# Designing a minibinder for MshP

The target is the MshP protein of *Photobacterium damselae* subsp. *damselae*.

Target sequence: MTKIGWSSQNTTTKEVLAERAWLTAHSANEVLLTQIFPLGQPHNSDETACKALLFKPQDWFNCEAKVSCESRKISHDHQQITEYKLSSTATCGSKNITMIRTQEVWARGVK

Starting binder: QFIKLKPGTVTVKEPGKPPIKMILNGGAAIYKSEKDGNYYAIHTLDKDDIDKDSKLSAMILWLVHDKNFNALSATEIIVFKDGKIEVNTQKKN

In silico complex, binder last:
């Protein structure tokens, strides 16, 4: 029972792991973005969430996501703009297969 | 309420600087429940996000975090082109 589909799922397992890694990387970035841009506060980005990397590890379905965040401030037109670059790398595995995906997201807060 | 986490590519242009791209892949919907304070997030990949020669037609990740963004549970839904659907769920203590 536990071996149902092992031999027939090799290609499917790689495809599942690849997309799982992509979603894991994407969701990790989205979780950090939600902390940088809290719901209901459209103009108040929280650069501290990026600098302190207020991201908690995701390890669902034998995946591990690591996230980095960079930010810089720019003054333009009497406004302070904070630019964010998030990069997440997700590694998802099964016994014999490991898939890695990296997703980069850019975001901008205006105060 | 949602803040601008729509799928797709958003380009932000600043005078005198290269364009800054904001890339939001897949469909994402994040909201906070008033009943329990938890965050519920749905992330999706469909045929436009998945390689054309893949045996998958869609994949959905349903995430639950508490009010402090601690992970509570994850549900994965995998849809194959042949009609097979797999559902996997994991929970934290």
């Amino acid at each position: 029972m536990t071996k149902i589909g092992w031999s027939s799922q090799n290609t499917t397992t790689k495809e599942v792991l690849a997309e799982r890694a992509w979603l894991t990387a994407h969701s990790a970035n989205e979780v950090l973005l939600t902390q940088i841009f809290p719901l209901g506060q459209p103009h108040n980005s929280d650069e501290t969430a990026c600098k302190a990397l207020l991201f908690k590890p995701q390890d669902w379905f034998n995946c591990e996501a690591k996230v980095s965040c960079e930010s810089r401030k720019i003054s333009h037109d009497h406004q302070q703009i904070t630019e964010y670059k998030l990069s997440s790398t997700a590694t998802c595995g099964s016994k014999n297969i490991t898939m890695i995906r990296t997703q980069e997201v850019w975001a901008r807060g205006v105060k | 309420q949602f803040i601008k986490l729509k799928p797709g590519t958003v380009t932000v242009k600043e005078p005198g600087k290269p364009p800054i791209k904001m890339i939001l892949n897949g469909g994402a919907a994040i909201y906070k429940s008033e009943k329990d304070g938890n965050y519920y997030a749905i992330h999706t990949l469909d045929k436009d996000d998945i390689d054309k020669d893949s045996k998958l037609s869609a994949m959905i990740l349903w995430l639950v975090h508490d009010k402090n963004f601690n992970a509570l549970s994850a549900t994965e839904i995998i849809v194959f082109k042949d009609g097979k659907i797999e559902v996997n769920t994991q929970k934290k203590n």

None of the binders here has been made or tested in a lab, so every structure and effect on binding is a prediction.

## The binder's loops and strand 6

What does I50H/A74F do to the starting design, our first baseline? It makes a much poorer predicted binder and is discarded. In the baseline, the binder's loop residue I50 rests against target E19, while A74, on strand 6, meets target W60 and F61. The variant cannot be placed reliably on the target. Phenylalanine may be too bulky beside those rings, but the polar histidine could also be responsible.

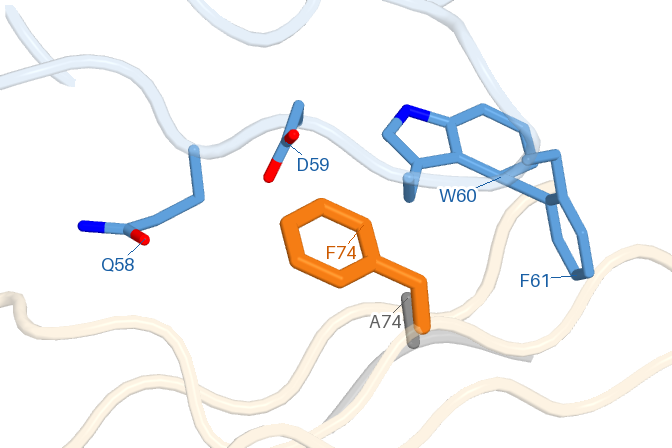
A74F near target Q58, D59, W60 and F61, with the old side chain gray, the new one orange and the target's residues blue. Dashes in these pictures mark polar contacts in a single prediction; only those that persist from model to model count as bonds in the text.

How about F2E, in the binder's N-terminal loop? Predicted binding is essentially unchanged, and F2 stays. Neither side chain holds a lasting contact with the target, which probably explains why an aromatic ring can give way to a charge.

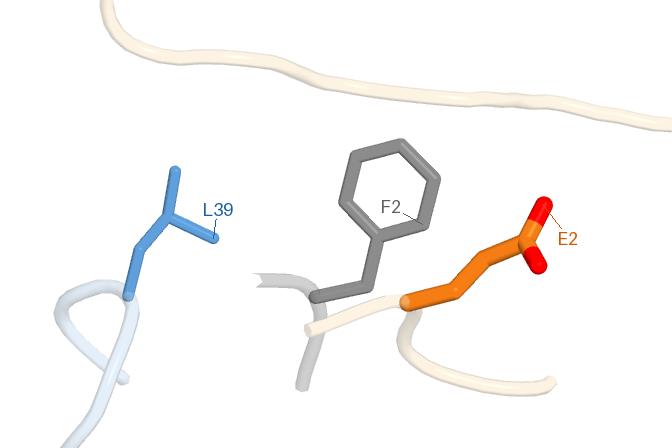
F2E, shown with target L39.

## The middle strands and the target's helix

What happens with H43L, on the binder's strand 4? The modelled interaction gets stronger, and this variant becomes the baseline. Leucine touches the same target helix residues as histidine did: H26, S27 and E30. The binder also shifts, so that its K4 forms a salt bridge with target E30 and touches L33, and its I30 reaches E30 too. A nonpolar side chain may settle more easily here, since burying histidine means taking water away from its ring nitrogens.

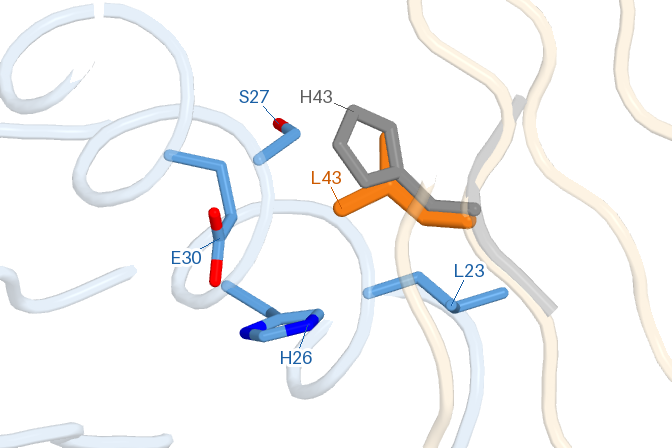
H43L beside target L23, H26, S27 and E30.

And L61N, on strand 5? It scores far below the baseline and is dropped. The binder's L61 lies against target L23, a classic hydrophobic pairing, and with asparagine no trustworthy complex emerges. The likely reason is that a polar amide covers a leucine poorly and finds no hydrogen-bond partner in it.

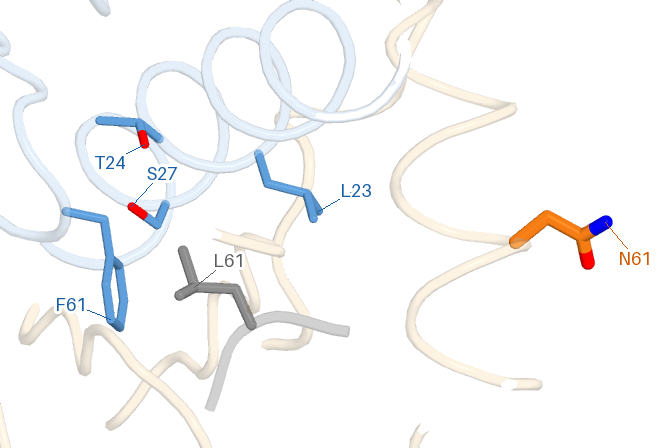
L61N overlaid on the baseline pose, with target L23, T24, S27 and F61.

## Around the rim of the interface

What comes of pairing I30V with Q90E? The result is expected to be a far weaker binder, so the baseline stands. The binder's I30, on strand 3, touches target E30 and T34. Its Q90, on strand 7, lies against target W60 and F61 and hydrogen-bonds to the F61 backbone. One mutation removes a methyl group and the other adds a charge, but the variant's position is too uncertain to show which matters.

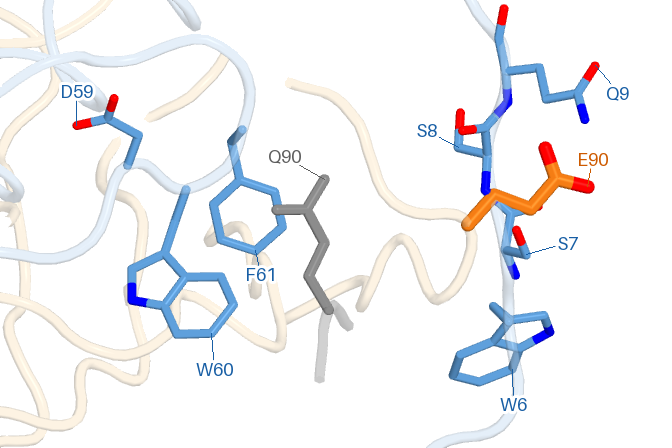
Q90E laid onto the baseline pose, with target residues including D59, W60 and F61.

How does the binder take E14Y/A71L, both in loops? The pair is predicted to be very harmful and is not kept. Binder E14 has no persistent target contact at this stage, whereas A71 sits against target Q58 and W60. Leucine might crowd that spot, though with two mutations and no dependable model of the complex, this is a guess.

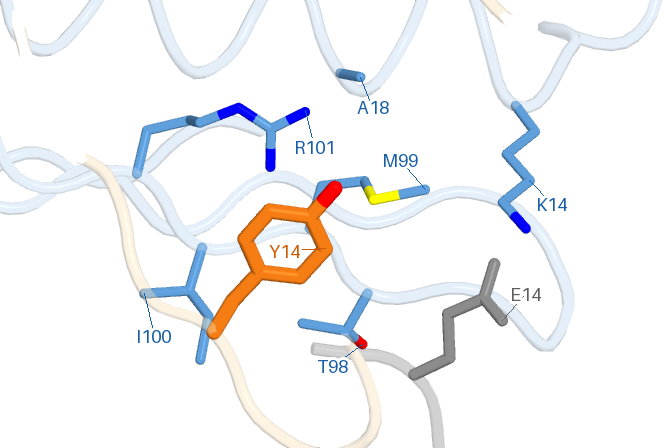
E14Y superimposed on the baseline pose, with target K14, A18, T98, M99, I100 and R101.

Does W62F, on strand 5, change anything? It is predicted to be harmless but no improvement, so W62 remains. Neither ring engages the target consistently. The binder does move: K4 lets go of target E30 and L33, and H65 leaves target V31. Those contacts appear to be dispensable here.

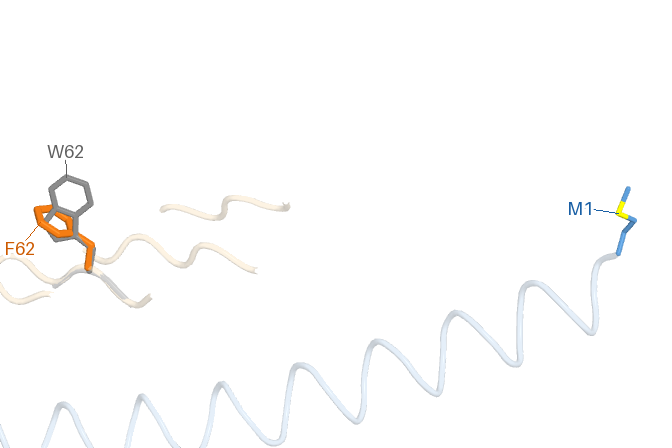
W62F, shown with target M1.

What about L5Q/Y31N? This is a much poorer predicted binder, and both mutations are discarded. The binder's L5, in the N-terminal loop, only grazes target W106, and its Y31, on strand 3, only brushes target L39. Such light contacts hardly explain why the variant finds no clear placement. Replacing two largely hydrophobic side chains with amides may instead unsettle the binder's own fold.

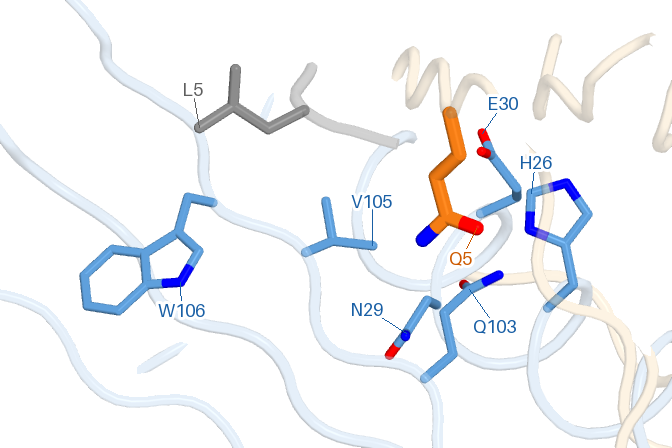
L5Q overlaid on the baseline pose, with target H26, N29, E30, Q103, V105 and W106.

Where does N25M/A74P land? It scores far below the baseline, which stays in place. The binder's loop residue N25 has no regular target partner, but A74 adjoins target W60 and F61, and the variant gives no credible bound structure. Proline lacks a backbone NH and often distorts strands, making it the likelier culprit, although the methionine cannot be excluded.

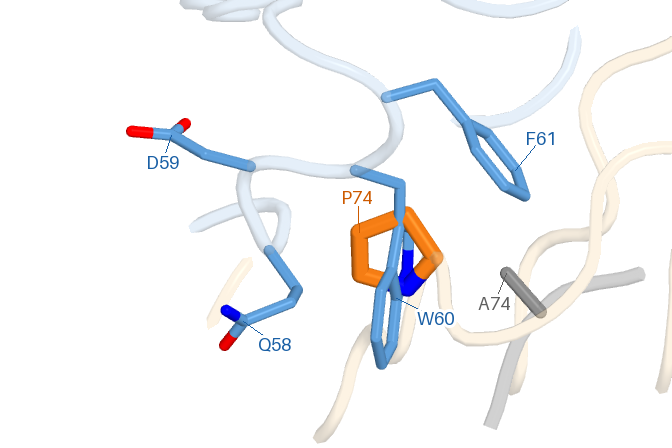
A74P laid onto the baseline pose, next to target Q58, D59, W60 and F61.

## Strand 6 and the N-terminal loop

What does I78V, on strand 6, do? The modelled interaction gets much weaker, so the binder keeps I78. Valine still touches target V16, as isoleucine did, but the binder shifts. Its K4 loses target E30 and L33 and its L43 loses E30, while K92 gains W60. These changes alone do not account for so large a drop. Perhaps isoleucine's extra methyl group is needed for a snug fit against V16.

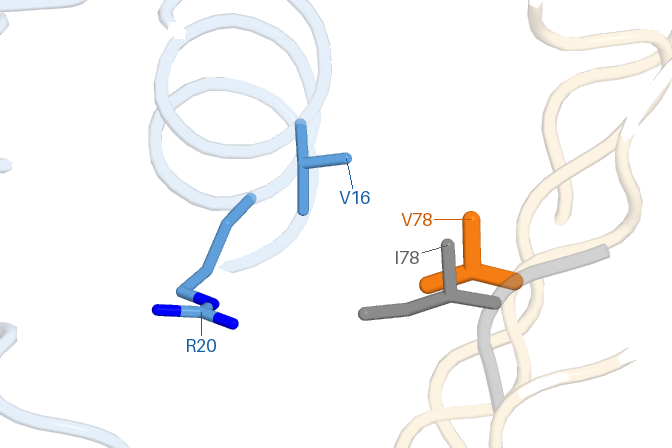
I78V beside target V16 and R20.

How does F2M fare? It scores about level with the baseline and is not adopted. In the current pose, binder F2 touches target L33, F37 and A107, and methionine holds none of these. The binder moves, losing the same K4 and L43 contacts as with I78V, while its N68 and N70 hydrogen-bond to target K56 and its K92 meets W60. The gains may offset the losses, and the ring at position 2 again looks optional.

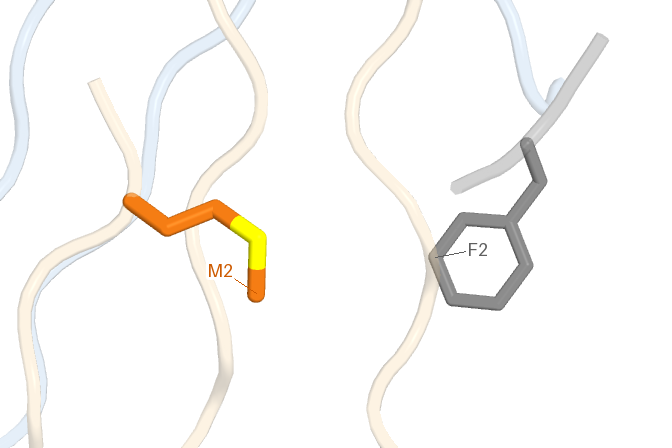
F2M with the old binder laid onto the new pose, where no target residue is close enough to draw.

What about A74I on its own? It is expected to be a far weaker binder and is set aside. Where the binder's alanine nestles against target W60 and F61, isoleucine leaves no convincing complex. Isoleucine is hydrophobic and well suited to strands, so size is the probable problem. A tight space would also fit the results with phenylalanine and proline, though both came with a second mutation.

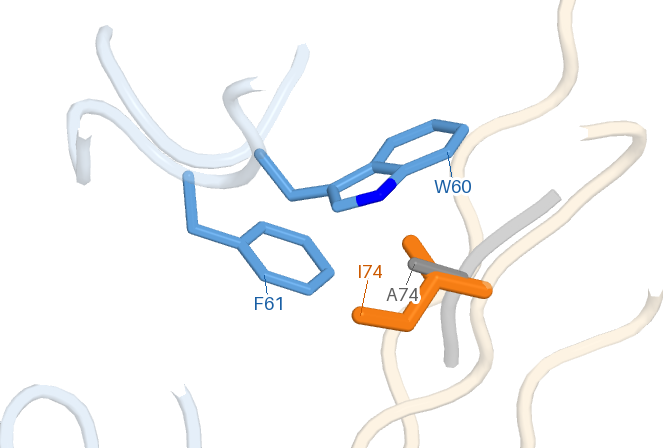
A74I against target W60 and F61.

## The E19 region and the F61 loop

What follows from L45R/Q90E? The variant is a better predicted binder and becomes the baseline. On the binder's strand 4, L45 touched target E19, W22 and L23. Arginine keeps W22 and L23, presumably using its long hydrocarbon stem, and forms a salt bridge with E19, although it also comes near the like charge of target R101. Binder E90 preserves glutamine's contacts with W60 and F61, including the backbone hydrogen bond.

As the binder shifts, its K92 gains target W60, K4 loses E30 and L33, and H65 loses V31. The new salt bridge is a plausible source of the improvement, but the two mutations share the credit. Q90E, previously part of a poor pair, is evidently acceptable in this one.

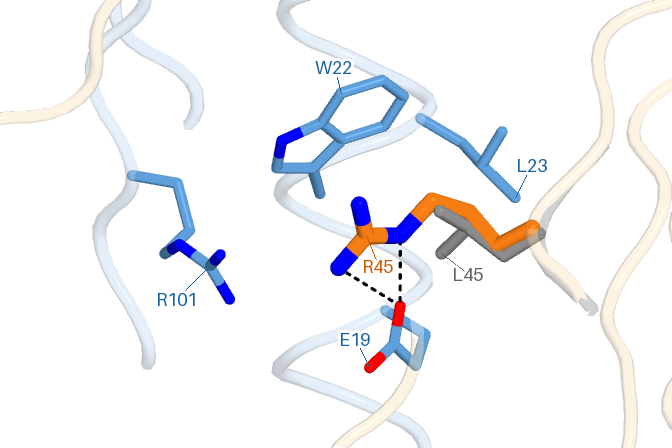
L45R among target E19, W22, L23 and R101.

What if E14I is combined with the reversal R45L? The modelled interaction weakens sharply, so E14 and R45 stay. In this baseline, binder E14 hydrogen-bonds to target W22 and forms a salt bridge with R101, and isoleucine does neither. Leucine at 45 still touches target E19, W22 and L23 but cannot form the salt bridge, and binder I50 slips away from E19. Losing both charge pairs probably explains the drop, though their shares cannot be separated.

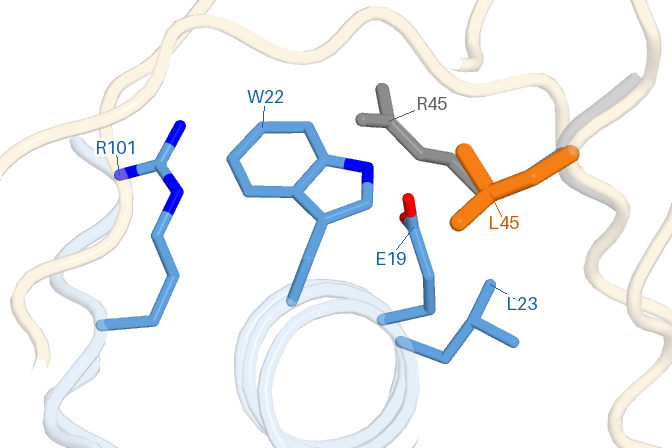
R45L with target E19, W22, L23 and R101.

How does T89I, on strand 7, turn out? It is predicted to be very harmful and is rejected. The binder's T89 makes only glancing contact with target F61, yet the variant has no well-defined position on the target. The contacts offer no clear explanation.

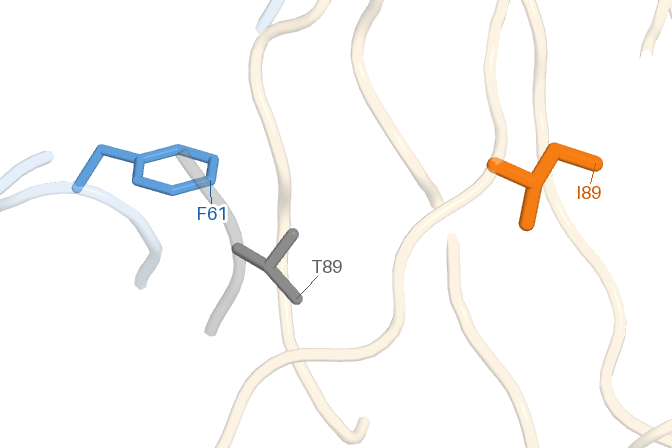
T89I overlaid on the baseline pose, near target F61.

And Q1M/L61D? This variant scores far below the baseline, and neither mutation is kept. The binder's terminal Q1 has no stable target contact, while L61 covers target L23. As with L61N, the complex cannot be modelled with confidence. The methionine may contribute, but a charge against a hydrophobic leucine is the more natural suspect.

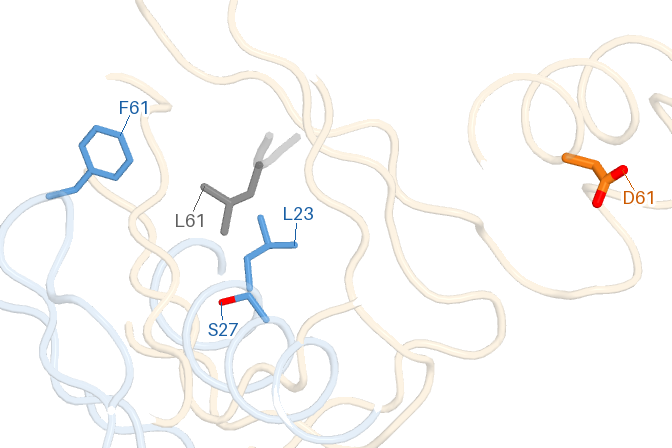
L61D laid onto the baseline pose, with target L23, S27 and F61.

## Strands 3 and 4

What does I30V/A41Y bring? It is expected to be a stronger binder, and both mutations are kept. The binder's A41, on strand 4, made no lasting target contact. Tyrosine reaches target E30, V31 and T34 and hydrogen-bonds to T34. Meanwhile binder position 30, which touched E30 and T34 as isoleucine, meets target L39 as valine. In the shifted pose, binder H65 regains target V31, N70 touches K56, and R45 is no longer close to R101.

The smaller valine may make room for the tyrosine, which would fit I30V doing well here after faring poorly alongside Q90E. Neither mutation was tried alone, however.

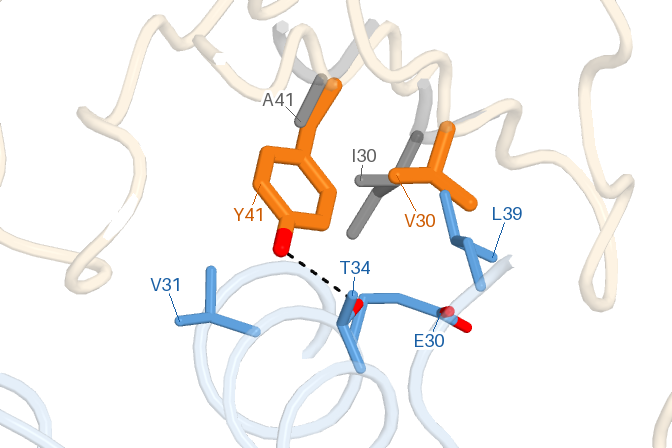
I30V/A41Y with target E30, V31, T34 and L39.

## The interface as a whole

That variant is the best overall. It carries I30V, A41Y, H43L, L45R and Q90E, has a confidently modelled interface, and is a far better predicted binder than the starting design.

Final binder: QFIKLKPGTVTVKEPGKPPIKMILNGGAAVYKSEKDGNYYYILTRDKDDIDKDSKLSAMILWLVHDKNFNALSATEIIVFKDGKIEVNTEKKN

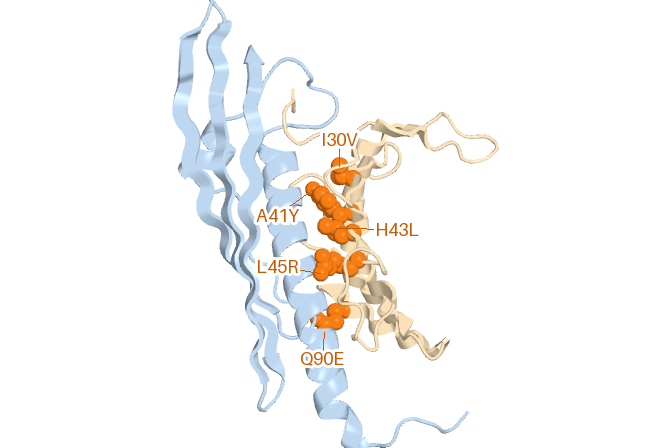
The final complex, with the target pale blue, the binder pale orange and the side chains that differ from the start as orange spheres.

The predictions favor a binder that lays hydrophobic side chains along the target's helix from V16 to T34. Binder I78 and F80 cover V16, M59 and L61 cover L23, and L43 meets H26 and S27. Polar replacements at 61 and the shorter valine at 78 are best avoided.

Around that core, the models favor side chains that combine packing with a matched polar group. These are arginine at 45 for target E19, alongside glutamate at 90, and tyrosine at 41 for target T34, alongside valine at 30. Binder E14 is worth retaining with R45. Binder E76 and K92 form further salt bridges with target R20 and D59, though neither was varied.

At the target's W60 and F61, the predictions favor a close fit: alanine at binder position 74, probably also at 71, and a side chain at 90 that hydrogen-bonds to the F61 backbone. Binder positions 2 and 62 tolerate the changes tried, but light contact is no guarantee of freedom, as T89I shows. Above all, avoid adding bulk at 74 or putting a polar group against the target's L23.